The target is a DUF4440 domain-containing protein from Listeria.

Target sequence: MTSRNNYFYQLEKTHLNAENRTTMDEILNLLDDDFMEFGKSGKKTYKSDYLNITLPADQYEIFDFKSHSLDANSHLTTYTLVNHTTNETTLRSSVWKNRKGSWKLYFHQGTLIKS

Starting binder: SPEERRRNEAEVERTQREFDPAREVLRVAYIRLHKAGGLENPAAKEEADRALVVYRRASKRFVAAEEALQ

In silico complex, binder last:
């Protein structure tokens, strides 16, 4: 795994919160101020909404992680996410933007895989 | 001890009184920043950044107080 792939892999783990539950600050720092998310249920979530939620302590596992540089300041990740707590599997995509040397999560989408 | 528990409960209450307003100020600042065109509005960005500093300080104190009570 390249250092860039590992860098974005660790950022996705931070966004998922399972091992960083003590630091909503880290999640807020990770999110672009213009962040928007399409949740697996079809709900739209903005950065401000993260201040009103309790993040679950679910056990997640990432599979098929792929990382693509779109340009110097834009990066795409795709992966399969297994939630062992709920037994749900989703496909995930994220767009990351470099904001003056810091990579921020600009967009995230989850799509439920129905069994 | 009962005395230690009362001190910890008071600290949670005090830090929550600082945390809850700081969280709301930050939430509103992010809403305003989004409506103002996001990162292309320097004044709205500066306000959100200032609110974030206050939020982080209050959050750390509140979390620490909650952990001490457990």

All structures and binding outcomes here are computed predictions, not measurements.

## Step 1: R23D and H34F

Together, R23D and H34F in the binder's first helix are predicted to strongly disfavor binding. Originally, binder Arg23 rests against target Leu51, and binder His34 against target Tyr46. The variant cannot be placed reliably on the target, and neither mutation can be blamed alone. The starting design remains the incumbent, the best so far.

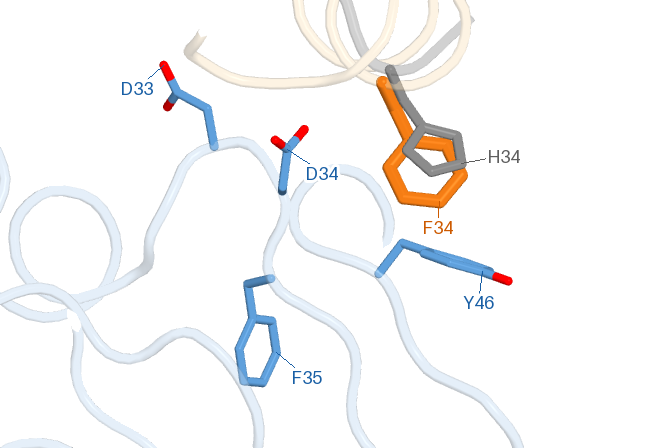
H34F overlaid on the incumbent's pose, with the old side chain gray, the new one orange and target Asp33, Asp34, Phe35 and Tyr46 blue. These views use one predicted model apiece and draw its polar contacts as dashes; the text goes by what most predictions agree on, which may be fewer bonds.

## Step 2: Y30V and G38H

For the Y30V and G38H variant, predicted binding strength shrinks sharply. Binder Tyr30 lies against target Lys47, Ser48 and Leu51, while Gly38, in the binder's loop, grazes target Asp34. No dependable complex emerges. Valine may be too small to replace the ring, though the loop mutation could also contribute.

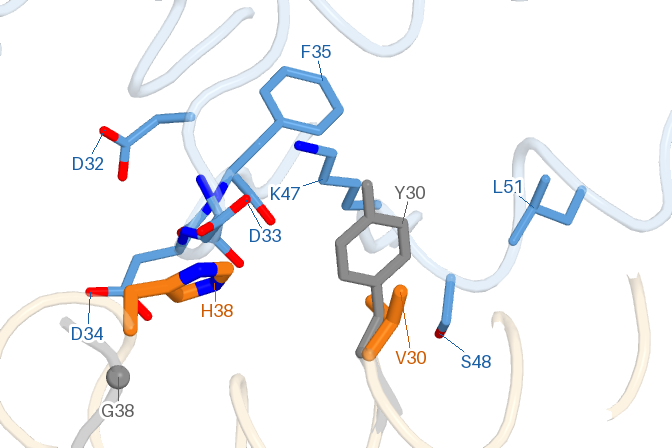
Y30V and G38H overlaid on the incumbent's pose, near target Asp34, Lys47, Ser48 and Leu51.

## Step 3: R27Y

R27Y registers as a large predicted regression from the incumbent. Binder Arg27 leans on target Ser48 and Leu51, but with tyrosine the docking becomes uncertain. A rigid ring may fit poorly where a flexible chain lay.

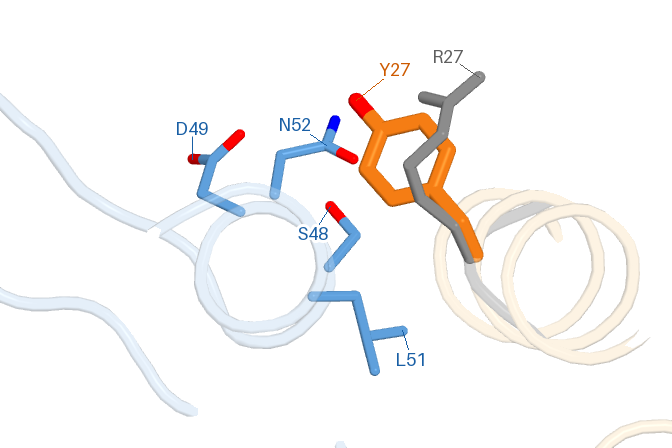
R27Y overlaid on the incumbent's pose, near target Ser48, Asp49, Leu51 and Asn52.

## Step 4: K60Q

K60Q in the binder's second helix has a roughly neutral influence on predicted binding. Neither lysine nor glutamine keeps a consistent contact with the target here, which probably explains the indifference. The incumbent keeps Lys60.

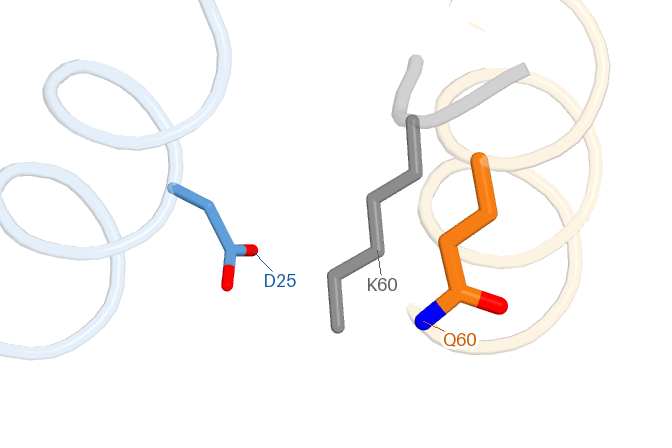
K60Q with target Asp25.

## Step 5: R27I

With R27I, computed binding strength falls steeply. Binder Arg27's contacts with target Ser48 and Leu51 give way to an unsettled complex. Since both a ring and a branched hydrocarbon fare badly, arginine's reach or charge seems to matter.

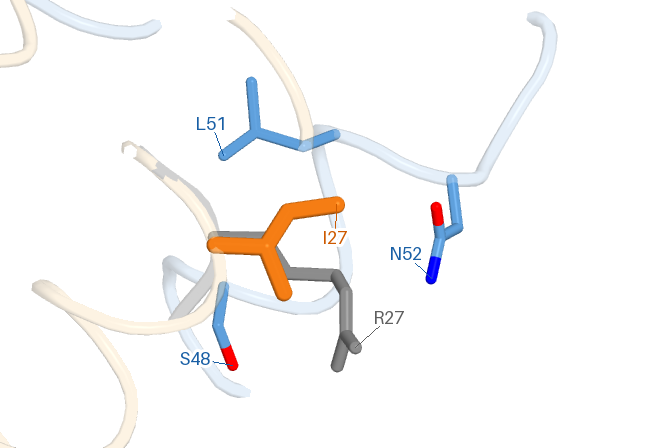
R27I overlaid on the incumbent's pose, near target Ser48, Leu51 and Asn52.

## Step 6: R23M

R23M is a major predicted setback relative to the incumbent. Methionine could in principle imitate the hydrocarbon stretch of binder Arg23 against target Leu51, yet no trustworthy arrangement results. A flexible, greasy chain is apparently insufficient.

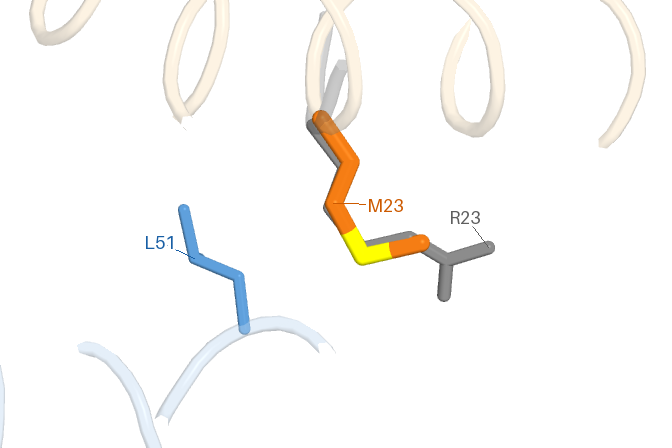
R23M with target Leu51.

## Step 7: R23I

R23I at the binder's interface is expected to weigh heavily against binding. Isoleucine ordinarily suits a leucine neighbor, but replacing binder Arg23 beside target Leu51 again leaves the binder's placement in doubt. That contact alone does not explain the loss.

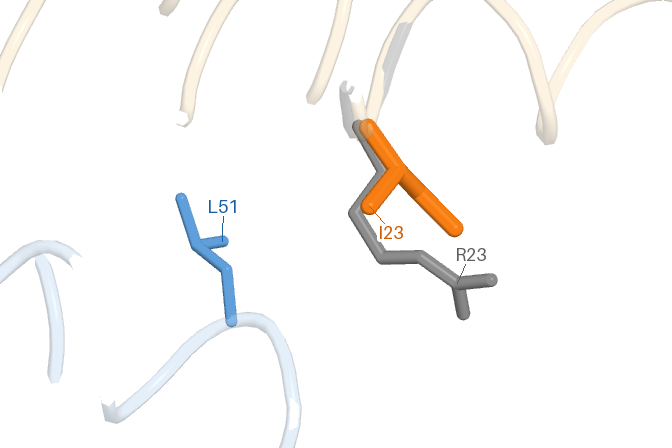
R23I overlaid on the incumbent's pose, beside target Leu51.

## Step 8: R23A

For the R23A variant, modelled binding weakens greatly. Alanine removes most of the side chain that meets target Leu51, and no clear binding mode remains. Small and larger hydrophobic replacements all lose, suggesting a need for arginine's length combined with its charged tip.

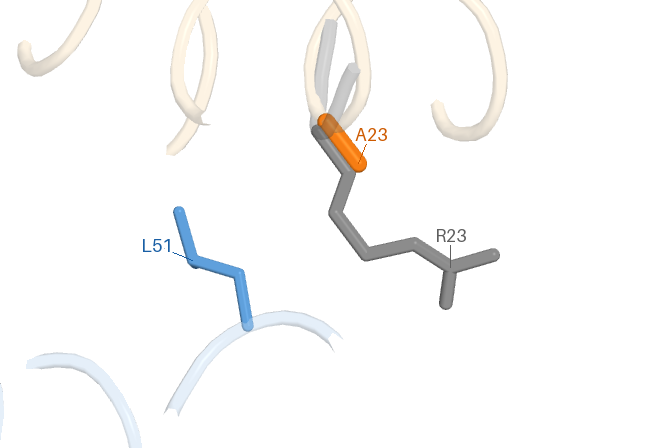
R23A overlaid on the incumbent's pose, beside target Leu51.

## Step 9: K45R and Y55M

K45R with Y55M is predicted to fall far behind the incumbent. In the binder's second helix, Lys45 forms a salt bridge with target Asp33, and Tyr55 covers target Leu28 and Leu51. Neither replacement holds a lasting contact, and the binder shifts, separating its Asp49 from the like-charged target Asp33. Any relief from that repulsion appears too small to offset the lost contacts.

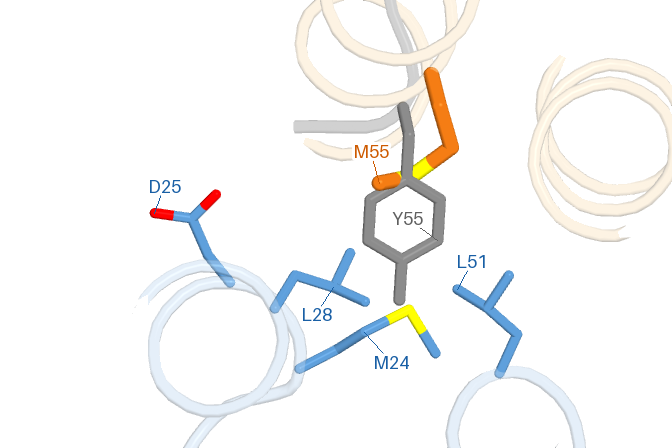
Y55M with target Met24, Asp25, Leu28 and Leu51.

## Step 10: I31S and H34R

I31S and H34R in the binder's first helix favor predicted binding, and both enter the new incumbent. Binder Ile31 sat against target Ser48, which the smaller Ser31 only brushes. Binder Arg34 takes over histidine's contact with target Tyr46. Arginine's flat, positive tip can suit an aromatic ring, and serine may suit a polar neighbor, but the gain belongs to the pair.

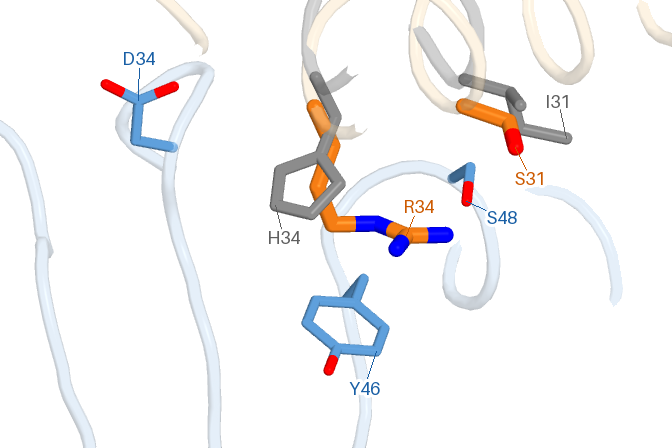
H34R and I31S with target Asp34, Tyr46 and Ser48.

## Step 11: R34G and R56F

With R34G and R56F, expected binding strength drops sharply. In the incumbent, binder Arg56 makes a salt bridge to target Asp25 and a hydrogen bond to target Asn29, neither of which a phenyl ring can supply. Binder Gly34 loses arginine's hold on target Tyr46. The binder docks differently, with its Phe56 against target Val82, His84 and Asn87, possibly because both anchors are gone.

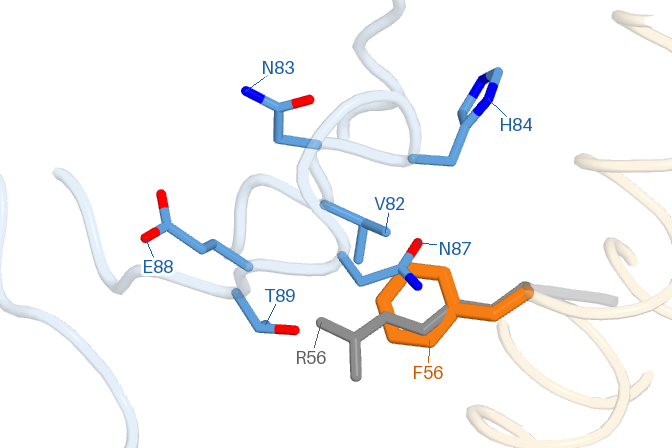
R56F with the incumbent overlaid on the new pose, near target Val82, His84 and Asn87.

## Step 12: Y30E

Y30E marks a severe computed regression from the incumbent. Binder Tyr30 spreads across target Lys47, Ser48 and Leu51, whereas the glutamate variant finds no convincing fit. Although an acid could pair with the lysine, this patch seems to prefer a broad ring, consistent with step 2.

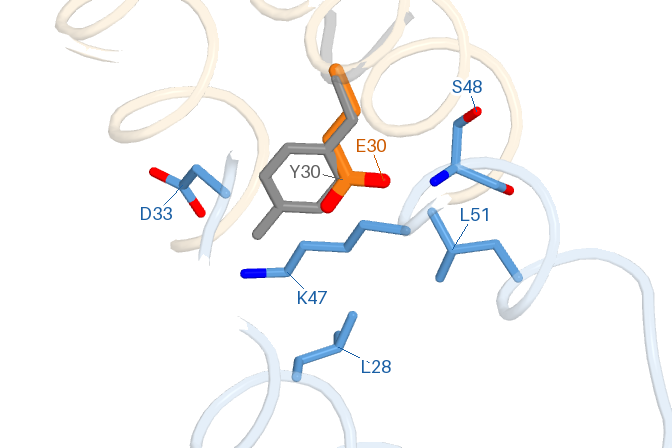
Y30E overlaid on the incumbent's pose, near target Leu28, Lys47, Ser48 and Leu51.

## Step 13: L52F

L52F in the binder's second helix is predicted to favor binding and is carried forward. Binder Leu52 scarcely reaches target Leu28, while Phe52 presses against both that leucine and target Asp25. Binder Tyr55 and Arg56 also gain packing against that aspartate. The larger ring plausibly fills a gap and helps seat the helix.

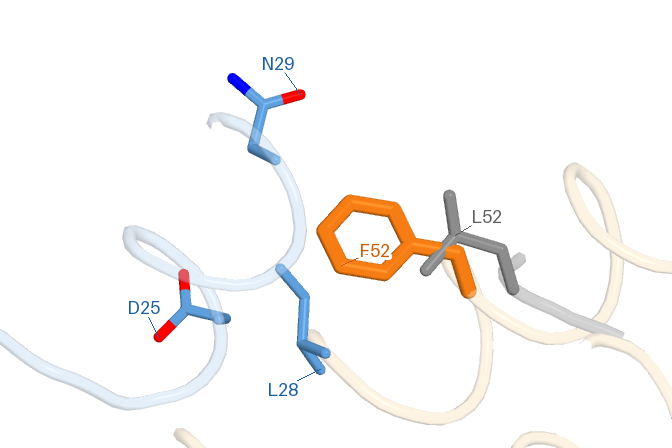
L52F with target Asp25, Leu28 and Asn29.

## Step 14: R34K

For the R34K variant, predicted binding strength shrinks greatly. Binder Lys34 keeps both the positive charge and the contact with target Tyr46, so the contacts do not explain the drop. Arginine's flat guanidinium group may engage the ring in a way that lysine's compact tip cannot.

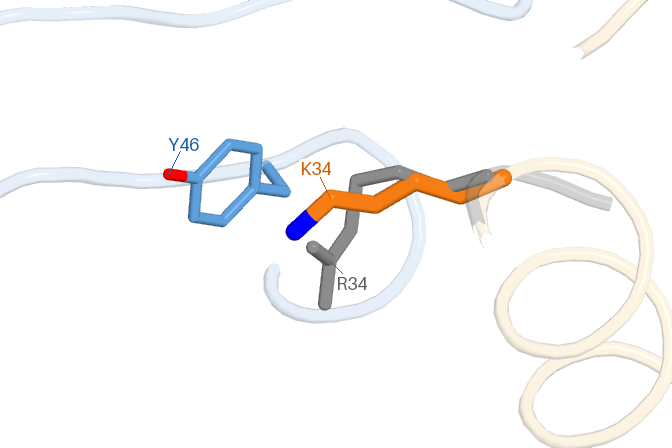
R34K with target Tyr46.

## Step 15: R34V

R34V lands far below the incumbent in predicted binding. Where binder Arg34 reaches target Tyr46, valine leaves the complex poorly defined. It lacks arginine's reach and flat tip, and its branching also suits a helix less well.

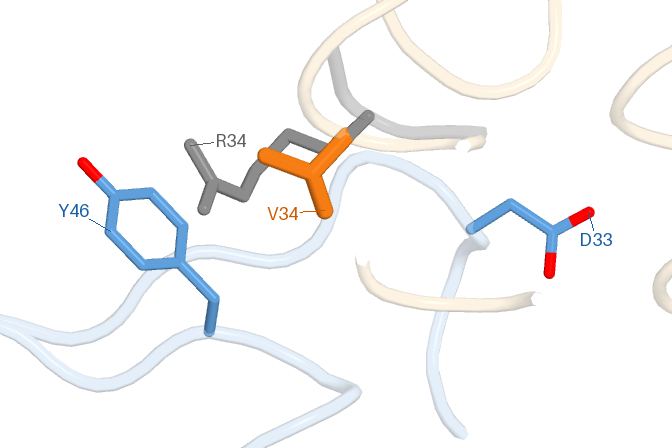
R34V overlaid on the incumbent's pose, near target Asp33 and Tyr46.

## Step 16: R34F and L39K

R34F with the binder loop mutation L39K strongly disfavors modelled binding. Binder Phe34 still meets target Tyr46 and adds target Asp34. Binder Leu39 lay against target Asp33 and Arg99, but Lys39 keeps only the arginine, bringing positive charges together.

Elsewhere, binder Tyr30 gains target Leu28, and binder Asp49 parts from target Asp33. The new repulsion, the loss of binder Arg34, or both may outweigh these apparent benefits.

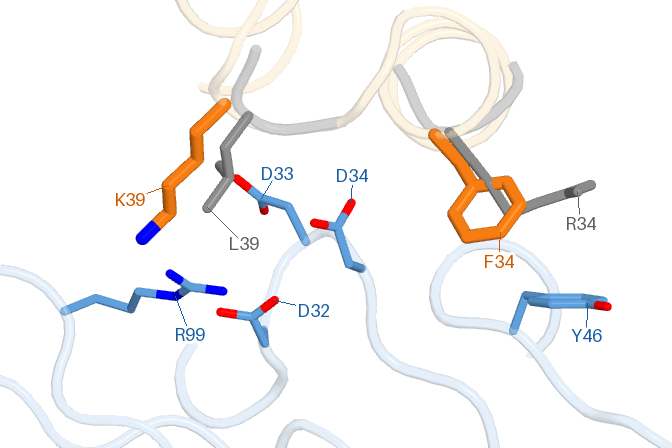
L39K and R34F with target Asp33, Asp34, Tyr46 and Arg99.

## Step 17: F52S

With F52S, computed binding strength declines. Binder Phe52's packing against target Asp25 and Leu28 disappears, and the binder adopts another orientation, with its Ser52 hydrogen-bonded to target Asn29 and Lys104. Alongside step 13, this suggests that the position rewards hydrophobic bulk.

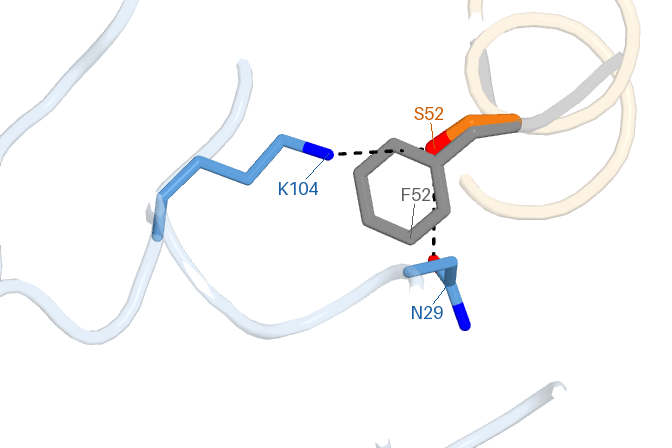
F52S with the incumbent overlaid on the new pose, near target Asn29 and Lys104.

## Step 18: N41R

N41R is a predicted improvement on the incumbent and is kept. Early in the binder's second helix, Asn41 has no regular partner on the target, whereas Arg41 forms a salt bridge with target Asp34. Added reach and complementary charge probably explain the gain.

Other contacts adjust too: binder Tyr30 picks up target Leu28, binder Leu39 releases target Asp33 and Arg99, and binder Asp49 no longer sits close to target Asp33.

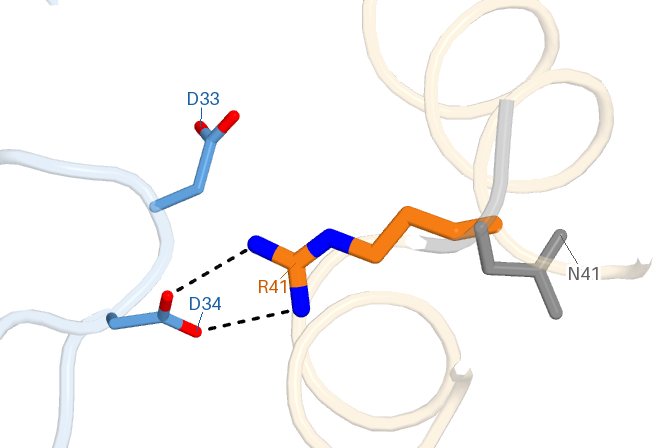
N41R with target Asp33 and Asp34.

## The resulting design

The best design overall carries I31S, H34R, N41R and L52F, and its predicted binding is far better than the starting binder's, with a confidently modelled interface.

Final binder: SPEERRRNEAEVERTQREFDPAREVLRVAYSRLRKAGGLERPAAKEEADRAFVVYRRASKRFVAAEEALQ

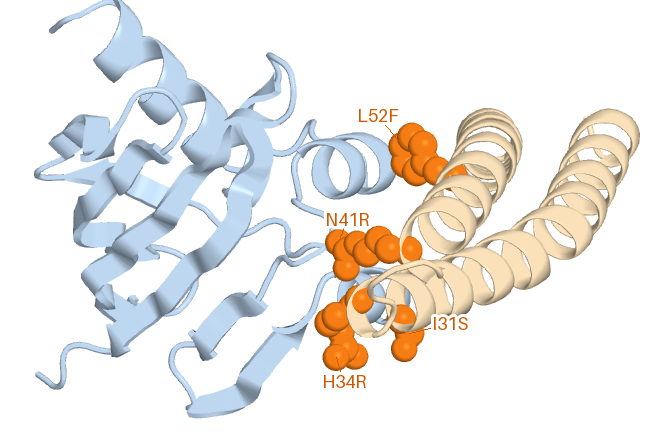
The whole final complex, with the target pale blue, the binder pale orange and the side chains changed by I31S, H34R, N41R and L52F as orange spheres.

## What this target wants

The predictions favor aromatic side chains at binder positions 30, 52 and 55, covering the patch around target Leu28 and Leu51. They also favor arginine at binder positions 23, 27 and 34, along target Leu51, Ser48 and Tyr46. Binder Leu26 and Leu33 add packing but are untested.

Positive side chains suit the target's acidic residues: binder Arg41 pairs with target Asp34, and binder Lys45 with target Asp33. Binder Arg56 and Lys60 both meet target Asp25 in the final complex, although the lysine appears dispensable in the starting design.

The predictions argue against hydrophobic replacements for the binder's arginines at 23, 27 and 34, against even lysine at 34, and against trading its interface rings for small or acidic side chains. More tentatively, since the evidence is a paired mutation, they discourage placing a positive charge beside target Arg99.